# Designing a minibinder against a Knr4/Smi1-like domain

The site on this target has a single tyrosine. It sits on a helix with two leucines close by, and the starting binder points a phenylalanine at it. Around that greasy patch the surface changes character: there is an acidic helix at one end, a loop with an asparagine between two glycines, and a stretch with a lysine, a cysteine and two histidines.

The target is a Knr4/Smi1-like domain-containing protein from Planctomycetaceae.

Target sequence: MIRIKELLEQIADLTAEDQDEFEITVQLQDPLSADELKSLIDKMRLPQELRDFYTVTNGMQLLSAELYDADSLQYAQGFITFHSFGNGDFTCIATKKSEYPEGSMLFMNHSPDVLVPVADSLHDWMEKVVAEIQAKGCLLHPADYYRHPDEQGVYGHVLNELKSKGGELHS

Starting binder, a 79-residue minibinder: SIREEFRRLFEEVRDGYLEVRDNITDKDEKIRILKDLKRRTYRLIKDYGRKISFEDEAELYSLLRRVSALLLEEKNRKN

Predicted starting complex, target first:
Amino acid sequence: MIRIKELLEQIADLTAEDQDEFEITVQLQDPLSADELKSLIDKMRLPQELRDFYTVTNGMQLLSAELYDADSLQYAQGFITFHSFGNGDFTCIATKKSEYPEGSMLFMNHSPDVLVPVADSLHDWMEKVVAEIQAKGCLLHPADYYRHPDEQGVYGHVLNELKSKGGELHS
Amino acid sequence: SIREEFRRLFEEVRDGYLEVRDNITDKDEKIRILKDLKRRTYRLIKDYGRKISFEDEAELYSLLRRVSALLLEEKNRKN
């Protein structure tokens, strides 16, 4: 099993090949200190893998996307918004207060009422993201599957499941 | 309008992609141009992704995918 730090370094390295030499440096930010992590846990009651994440890094800019730093995390209705596509869509992590298994990851469009599971855990999500970037050159957004409904990918099923649940991508 | 500005910028990037795909043969130059186009596409996602229709957004992500795929192909090409 590949460690979270190694997976994050792979995501950073794959993404950094595309960086704008003048504006964005793609790299892991320094991790939280023990005291900072304790304060975050007291405030937000993080699932374990997100605690592990912040022992490795305080987030990462991924060009138009982001893995949020601790100060940017948002909790709502049993979910923690963790990854941003940059367009108003997110991937969130389920807490114990949600109806989903703790630590599972779900796509969230503008409305938190319509969520679609995409990974069983943060570790599972990162492995899938690395594999997709390696195979396709970037992480595909659900909109990429609009004309390719049978294509496999981290978010390949999202558009169809949003439609079946009465949700929509943007409007 | 916001859509008119988006369409203008998007079409510049799309036309650049078509030019590099069809007319640039030097590997290093092609990679350099594709990296710039990919960066500009990410910038459009960040600046306009929340402000445009689903149809425009689908085109934008499709452009990112096409630029990314060609860049990956070019990096793997043997000279």
């Amino acid at each position: 099993m590949i460690r979270i730090k190694e997976l994050l370094e792979q995501i950073a390295d794959l993404t950094a090949e595309d960086q704008d030499e003048f504006e964005i440096t793609v790299q892991l930010q320094d991790p939280l200190s023990a005291d900072e992590l304790k304060s975050l846990i007291d405030k937000m009651r993080l699932p374990q893998e997100l605690r592990d994440f912040y022992t490795v890094t305080n987030g990462m800019q991924l060009l138009s996307a982001e893995l949020y730093d601790a100060d940017s995390l948002q909790y709502a209705q049993g979910f923690i918004t963790f990854h941003s596509f940059g367009n108003g869509d997110f991937t969130c992590i389920a807490t114990k207060k949600s109806e989903y298994p703790e630590g599972s990851m779900l796509f969230m469009n503008h409305s938190p009422d319509v969520l679609v599971p995409v990974a069983d855990s943060l570790h599972d999500w990162m492995e899938k993201v690395v594999a997709e970037i390696q195979a396709k050159g970037c992480l595909l957004h659900p909109a990429d599957y609009y004309r390719h409904p049978d294509e496999q990918g981290v978010y390949g099923h999202v558009l169809n499941e949003l439609k079946s649940k009465g949700g929509e991508l943007h409007s | 309008s916001i859509r008119e500005e988006f369409r203008r910028l998007f079409e510049e990037v799309r036309d650049g992609y078509l030019e590099v795909r069809d007319n640039i043969t030097d590997k290093d130059e092609k990679i350099r141009i594709l990296k710039d186009l990919k960066r500009r596409t990410y910038r459009l996602i960040k600046d306009y992704g929340r402000k445009i229709s689903f149809e425009d957004e689908a085109e934008l992500y499709s452009l990112l995918r096409r630029v990314s795929a060609l860049l990956l192909e070019e990096k793997n090409r043997k000279n």

The tyrosine is Y146, and the binder's phenylalanine is F54. Helices 2 and 3 of the binder, with the loop between them, make the contacts. Every structure and every outcome below was computed, not measured in a laboratory. Each trial was compared with the template, meaning the best-ranked design so far.

## Trial 1: A69→T / L72→D

Both replacements fell on binder helix 3, and together they underperformed the template in silico by a wide margin. The template was kept. In it, L72 packed against target K136, while A69 only grazed the same lysine. The model could not place the variant with confidence, so its new contacts can't be read. Aspartate is opposite in charge to K136, but it gives up leucine's greasy surface, which may have cost more than the charge returned. The pair was not separated.

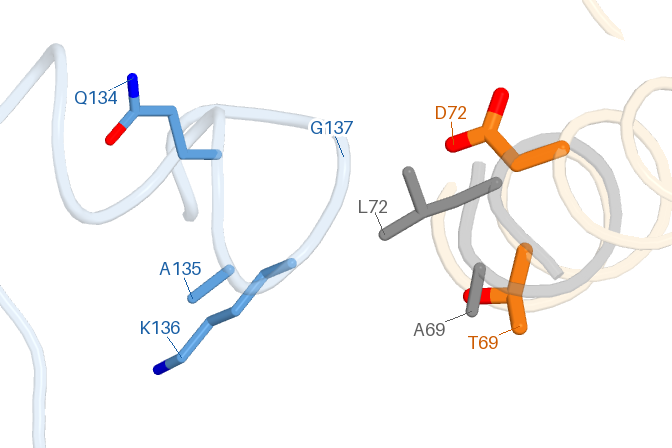
Close-up of L72→D and A69→T, with the old side chains in gray, the new ones in orange and target residues Q134, A135, K136 and G137 in blue. Each close-up shows one of several predicted models, with close polar atoms joined by dashes; some don't hold up in repeat predictions, and the text doesn't count them.

## Trial 2: K38→R / N76→R

With K38→R on helix 2 and N76→R on helix 3, the design ranked better than the template, and both replacements were carried forward. K38 had paired with target D18 and hydrogen-bonded to the backbone of G137. R38 kept the salt bridge but not the hydrogen bond. N76 had made no steady contact, whereas R76 hydrogen-bonded to the backbone of Q134. That added bond may have helped, though the trial can't divide the credit.

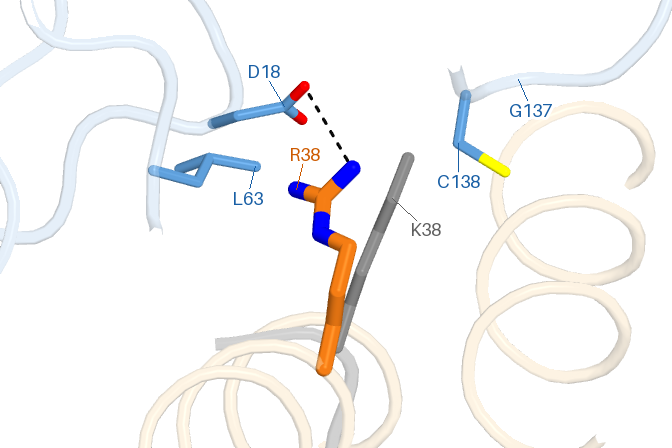
Close-up of K38→R beside target residues D18, L63, G137 and C138.

## Trial 3: E57→L / Y61→F

These two helix 3 replacements raised predicted affinity, and both joined the template. E57 had hydrogen-bonded to target N87 while sitting near D89, another negative charge. L57 touched N87 and H170 only lightly. Y61 had packed on H141 and A143; F61 packed on N87 and H141. Removing the like-charge clash with D89 is a plausible reason for the gain, but the two changes were made together.

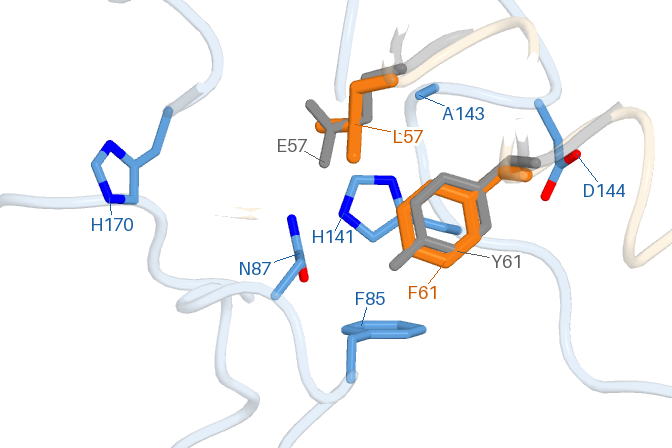
Close-up of Y61→F and E57→L, with target residues F85, N87, H141, A143, D144 and H170.

## Trial 4: L57→F / K75→I

Here the new leucine became phenylalanine and K75, further along helix 3, became isoleucine. Predicted binding was greatly reduced, and the template stood. K75 had formed a salt bridge with target E17, which isoleucine cannot do. L57 had made only light contact with N87 and H170. No confident placement came back for the variant, so the loss of charge at 75 is a likely contributor rather than a proven one.

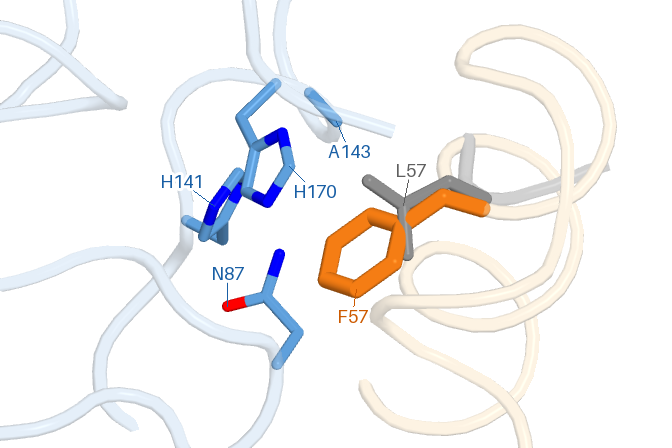
Close-up of L57→F, the variant laid onto the earlier design's pose, near target residues N87, H141, A143 and H170.

## Trial 5: G49→Q / F54→Y

G49 lies in the loop between helices 2 and 3, and F54 near the start of helix 3. Replacing both left the design ranking far worse, so neither was kept. F54 had been buried against target A143, Y146, L159 and L169, while G49 merely brushed N87. The variant's pose was not reliable enough to compare. Tyrosine would bring a polar hydroxyl to a mostly greasy pocket, which may have hurt, but G49→Q shares the suspicion.

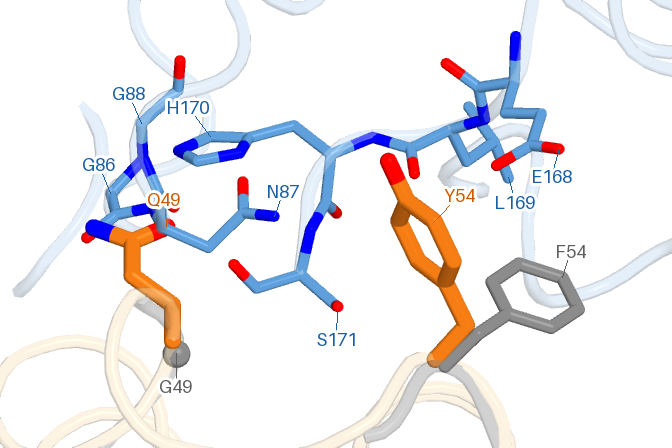
Close-up of F54→Y and G49→Q, the variant laid onto the earlier design's pose, near target residues G86, N87, G88, E168, L169, H170 and S171.

## Trial 6: Y42→F / K46→T

This helix 2 pair underperformed the template heavily in silico and was dropped. F42 packed on target L63 and S64 just as Y42 had. K46 had lightly touched S64 and G86, and T46 reached neither with any steadiness. Nearby, I45 lost its packing on G86. These are small changes for so large a drop, and the contacts do not fully explain it.

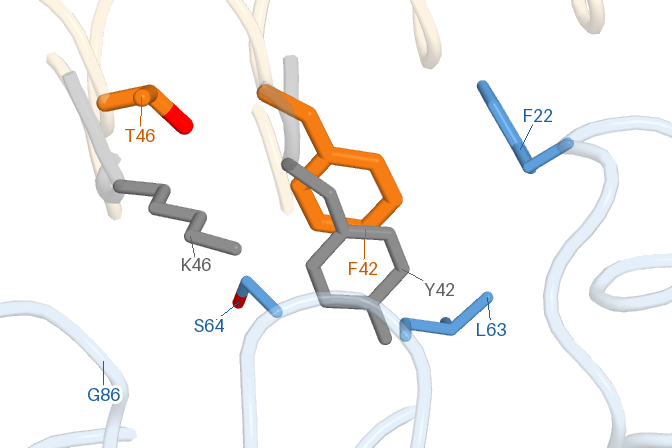
Close-up of Y42→F and K46→T, with target residues F22, L63, S64 and G86.

## Trial 7: K35→R / F54→S

With K35→R on helix 2 and F54→S on helix 3, predicted affinity fell, and the template was retained. K35 had hydrogen-bonded to the backbone of target E17 and packed on E17 and E21; R35 made a salt bridge with D18 instead. F54's packing on A143, Y146, L159 and L169 vanished, leaving S54 with a faint touch on H170. Serine is too small and polar to fill a greasy pocket, which probably accounts for much of the loss, though K35→R was not tested alone.

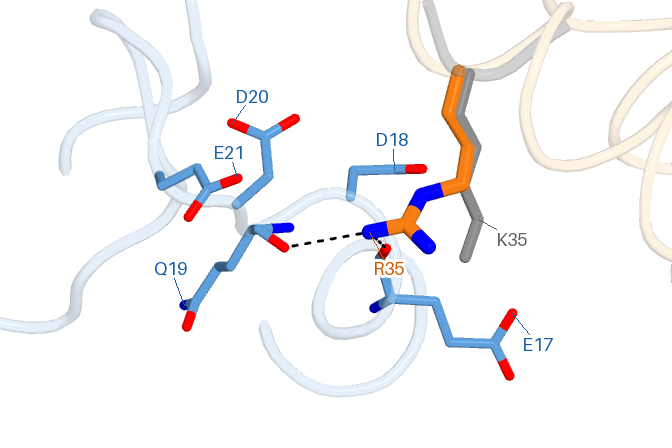
Close-up of K35→R, facing target residues E17, D18, Q19, D20 and E21.

## Trial 8: R39→M / S68→I

One replacement was on helix 2 and the other on helix 3, and the design carrying both ranked far worse. The template did not change. R39 had sat lightly against target E21, and S68 had packed on G137 and C138. The model lost confidence in the variant's placement, which hides the new contacts. Methionine removes a positive charge beside an acidic helix, and isoleucine is bulkier than serine; either could be at fault.

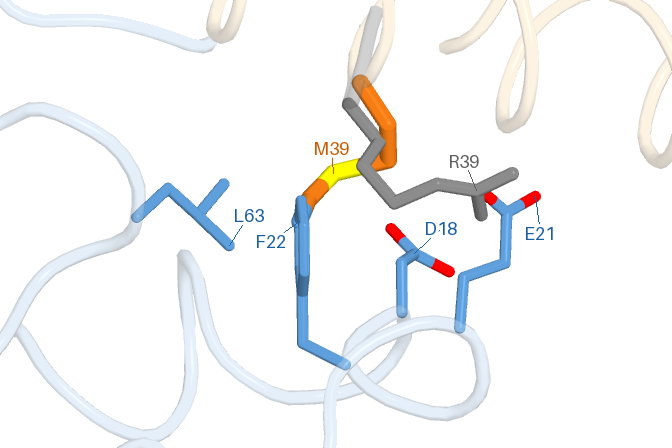
Close-up of R39→M, with target residues D18, E21, F22 and L63.

## Trial 9: R65→Y / A69→S

This helix 3 pair outperformed the template in silico, and both replacements were carried forward. R65 had packed on target L140 and bridged to E151. Y65 packed on K136, C138, L140, H148 and E151, and kept a hydrogen bond to E151. S69, like A69, only skimmed K136. A broad aromatic ring with a polar end seems to suit this mixed surface, and position 65 is where the contacts changed most.

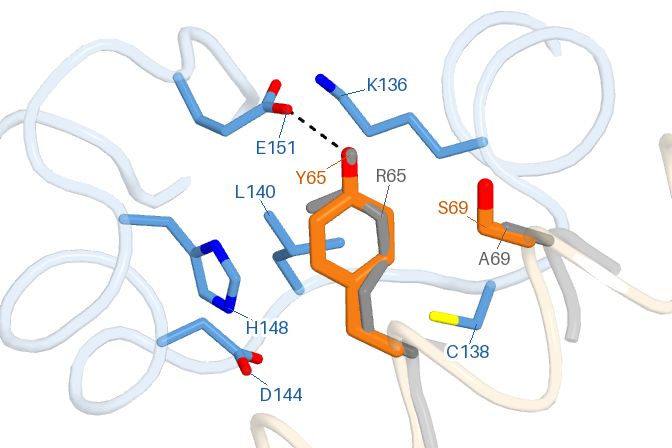
Close-up of R65→Y and A69→S, with target residues K136, C138, L140, D144, H148 and E151.

## Trial 10: L57→S / Y65→W

Predicted binding was essentially unchanged by this helix 3 pair, and the template stayed. L57 had packed on target S171, which S57 barely met. W65 kept the packing on C138, L140, H148 and E151, and exchanged the hydrogen bond to E151 for one to the backbone of K136. Another large aromatic apparently does a similar job at 65.

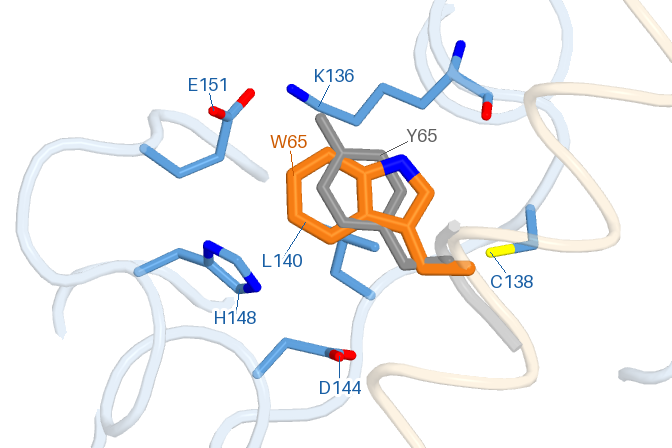
Close-up of Y65→W from the pair with L57→S, near target residues K136, C138, L140, D144, H148 and E151.

## Trial 11: I45→V / Y65→W

Tryptophan was tried again, now with I45→V on helix 2, and the design ranked about level with the template, which was not replaced. V45 still packed on target G86 and N87, as expected of a slightly smaller greasy side chain. W65 made the same contacts as in the previous trial. K35's salt bridge with D18 was lost, without a visible penalty overall.

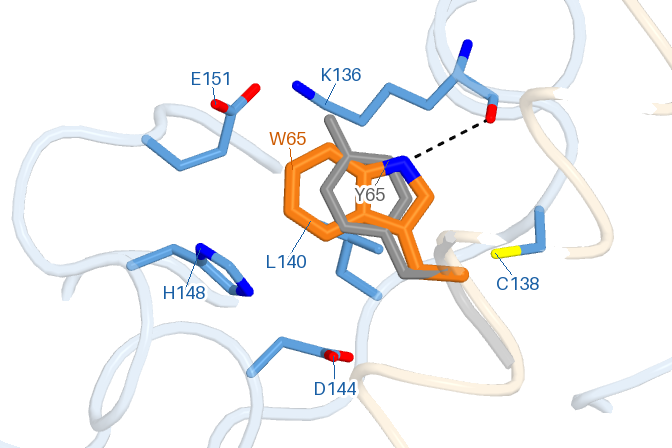
Close-up of Y65→W from the pair with I45→V, near target residues K136, C138, L140, D144, H148 and E151.

## Trial 12: R50→K / E59→D

These charge-preserving replacements, in the loop and on helix 3, left predicted affinity about where it was. The template was kept. K50 still packed on target N87 and G88 but no longer on H110. E59 had packed on R147, and D59 formed a salt bridge with it. Keeping each charge may be why so little moved.

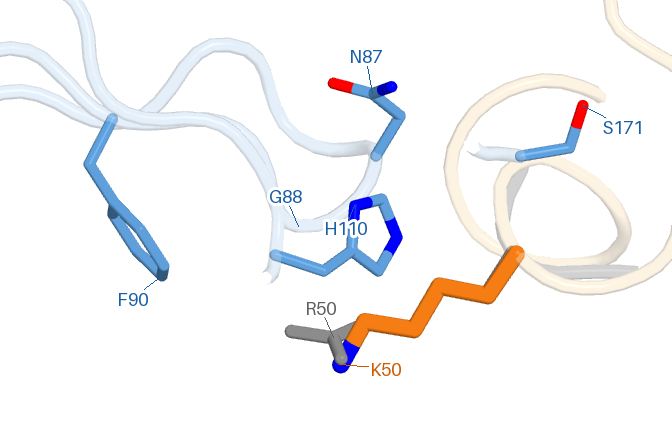
Close-up of R50→K, with target residues N87, G88, F90, H110 and S171.

## Trial 13: K46→M / S62→V

No meaningful change in predicted binding followed this pair, on helices 2 and 3, and it was not adopted. M46 grazed target G86 as K46 had. V62 kept its backbone hydrogen bond to D144 and its packing on R147, but packed on H148 where S62 had hydrogen-bonded to it. Greasy contact may have made up for the lost bond.

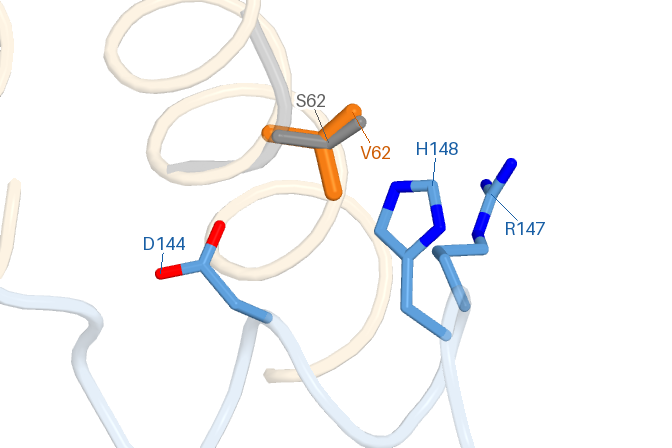
Close-up of S62→V, with target residues D144, R147 and H148.

## Trial 14: G49→S / I52→T

Both loop replacements together ranked on a par with the template, which stood. S49 gained a hydrogen bond to the backbone of target N87. T52 kept the backbone hydrogen bond to S171 that I52 had made, a bond that does not depend directly on the side chain. Small residues appear tolerable here.

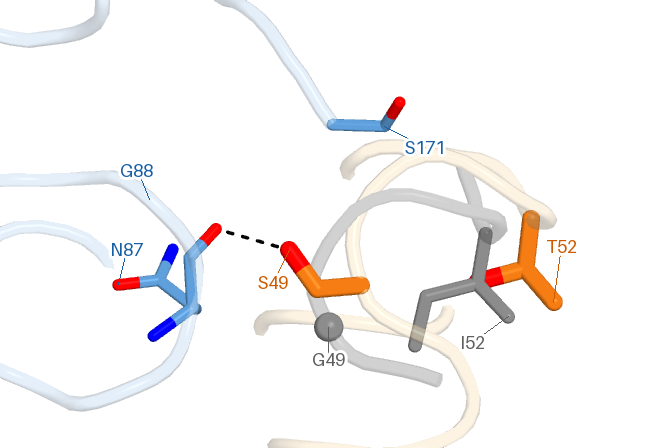
Close-up of G49→S and I52→T, with target residues N87, G88 and S171.

## Trial 15: R32→M / G49→Q

With R32→M on helix 2 and G49→Q in the loop, the design fell far behind the template in silico and was rejected. Residue 32 made no steady target contact before or after. Q49 gained hydrogen bonds to the backbone of target G86 and N87, yet I45 lost N87, R50 lost G88 and I52 lost its bond to S171. A long side chain in place of glycine may have disturbed the loop, though R32→M cannot be cleared.

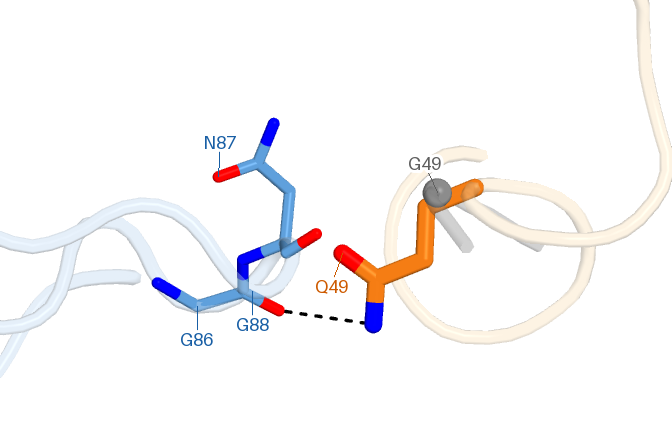
Close-up of G49→Q, with target residues G86, N87 and G88.

## Trial 16: A58→S / S69→V

This helix 3 pair matched the template in predicted binding, so the template was kept. S58 still packed on target A143 and R147, and added Y146 and a hydrogen bond to R147. V69 skimmed K136 as before. The extra contacts brought no predicted gain, and nothing in the model says why.

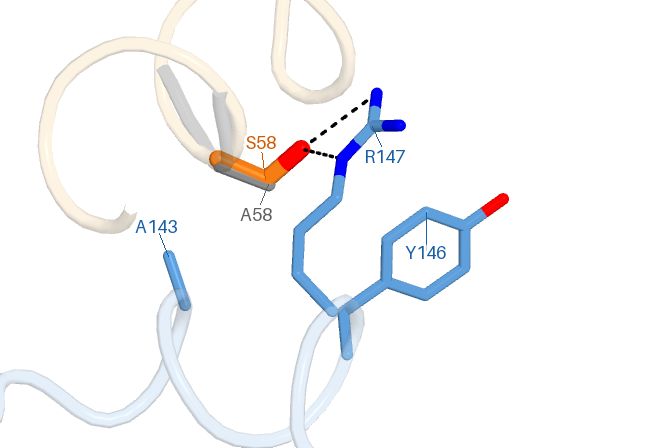
Close-up of A58→S, with target residues A143, Y146 and R147.

## The best design

The best-ranked design was the template formed in trial 9. It carries K38→R, E57→L, Y61→F, R65→Y, A69→S and N76→R, and ranked far better than the starting binder.

Final sequence: SIREEFRRLFEEVRDGYLEVRDNITDKDEKIRILKDLRRRTYRLIKDYGRKISFEDLAELFSLLYRVSSLLLEEKRRKN

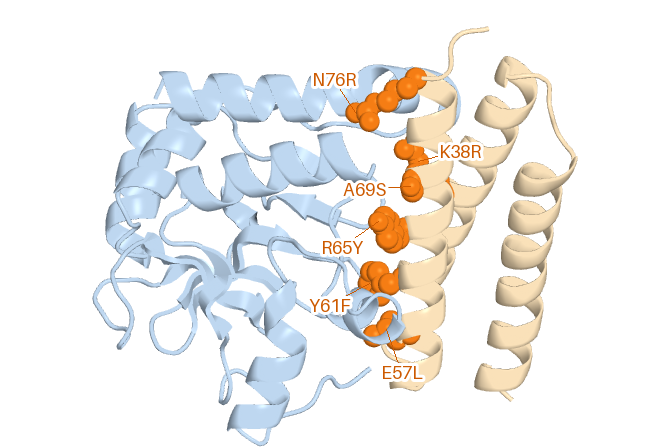
The whole final complex, with the target in pale blue, the binder in pale orange and the side chains that differ from the start as orange spheres.

## What this target wants from a binder

The predictions favor a large aromatic at 65, where tyrosine and tryptophan ranked alike over the mixed patch of K136, C138, L140, H148 and E151. They also favor phenylalanine at 54, against A143, Y146, L159 and L169: tyrosine and serine there both came with losses, though each had a partner.

Facing the acidic helix, positive side chains look best at 35, 38 and 75, where they can pair with E17, D18 or E21. Arginine at 39 also looks worth keeping. At 76, arginine can reach the backbone of Q134.

Near N87, a greasy residue at 45 and phenylalanine at 61 fit the better-ranked models. Position 57 seems to need little beyond avoiding negative charge near D89, since leucine and serine ranked alike. Keep a positive residue at 50, and a small one at 49, where glutamine appeared in two designs that ranked far worse.

Avoid an acidic residue at 72, where leucine packs on K136, and be wary of bulk at 68. Positions 58, 62 and 69 look more forgiving. Most of these changes were tested in pairs, so these are leanings to test singly, not rules.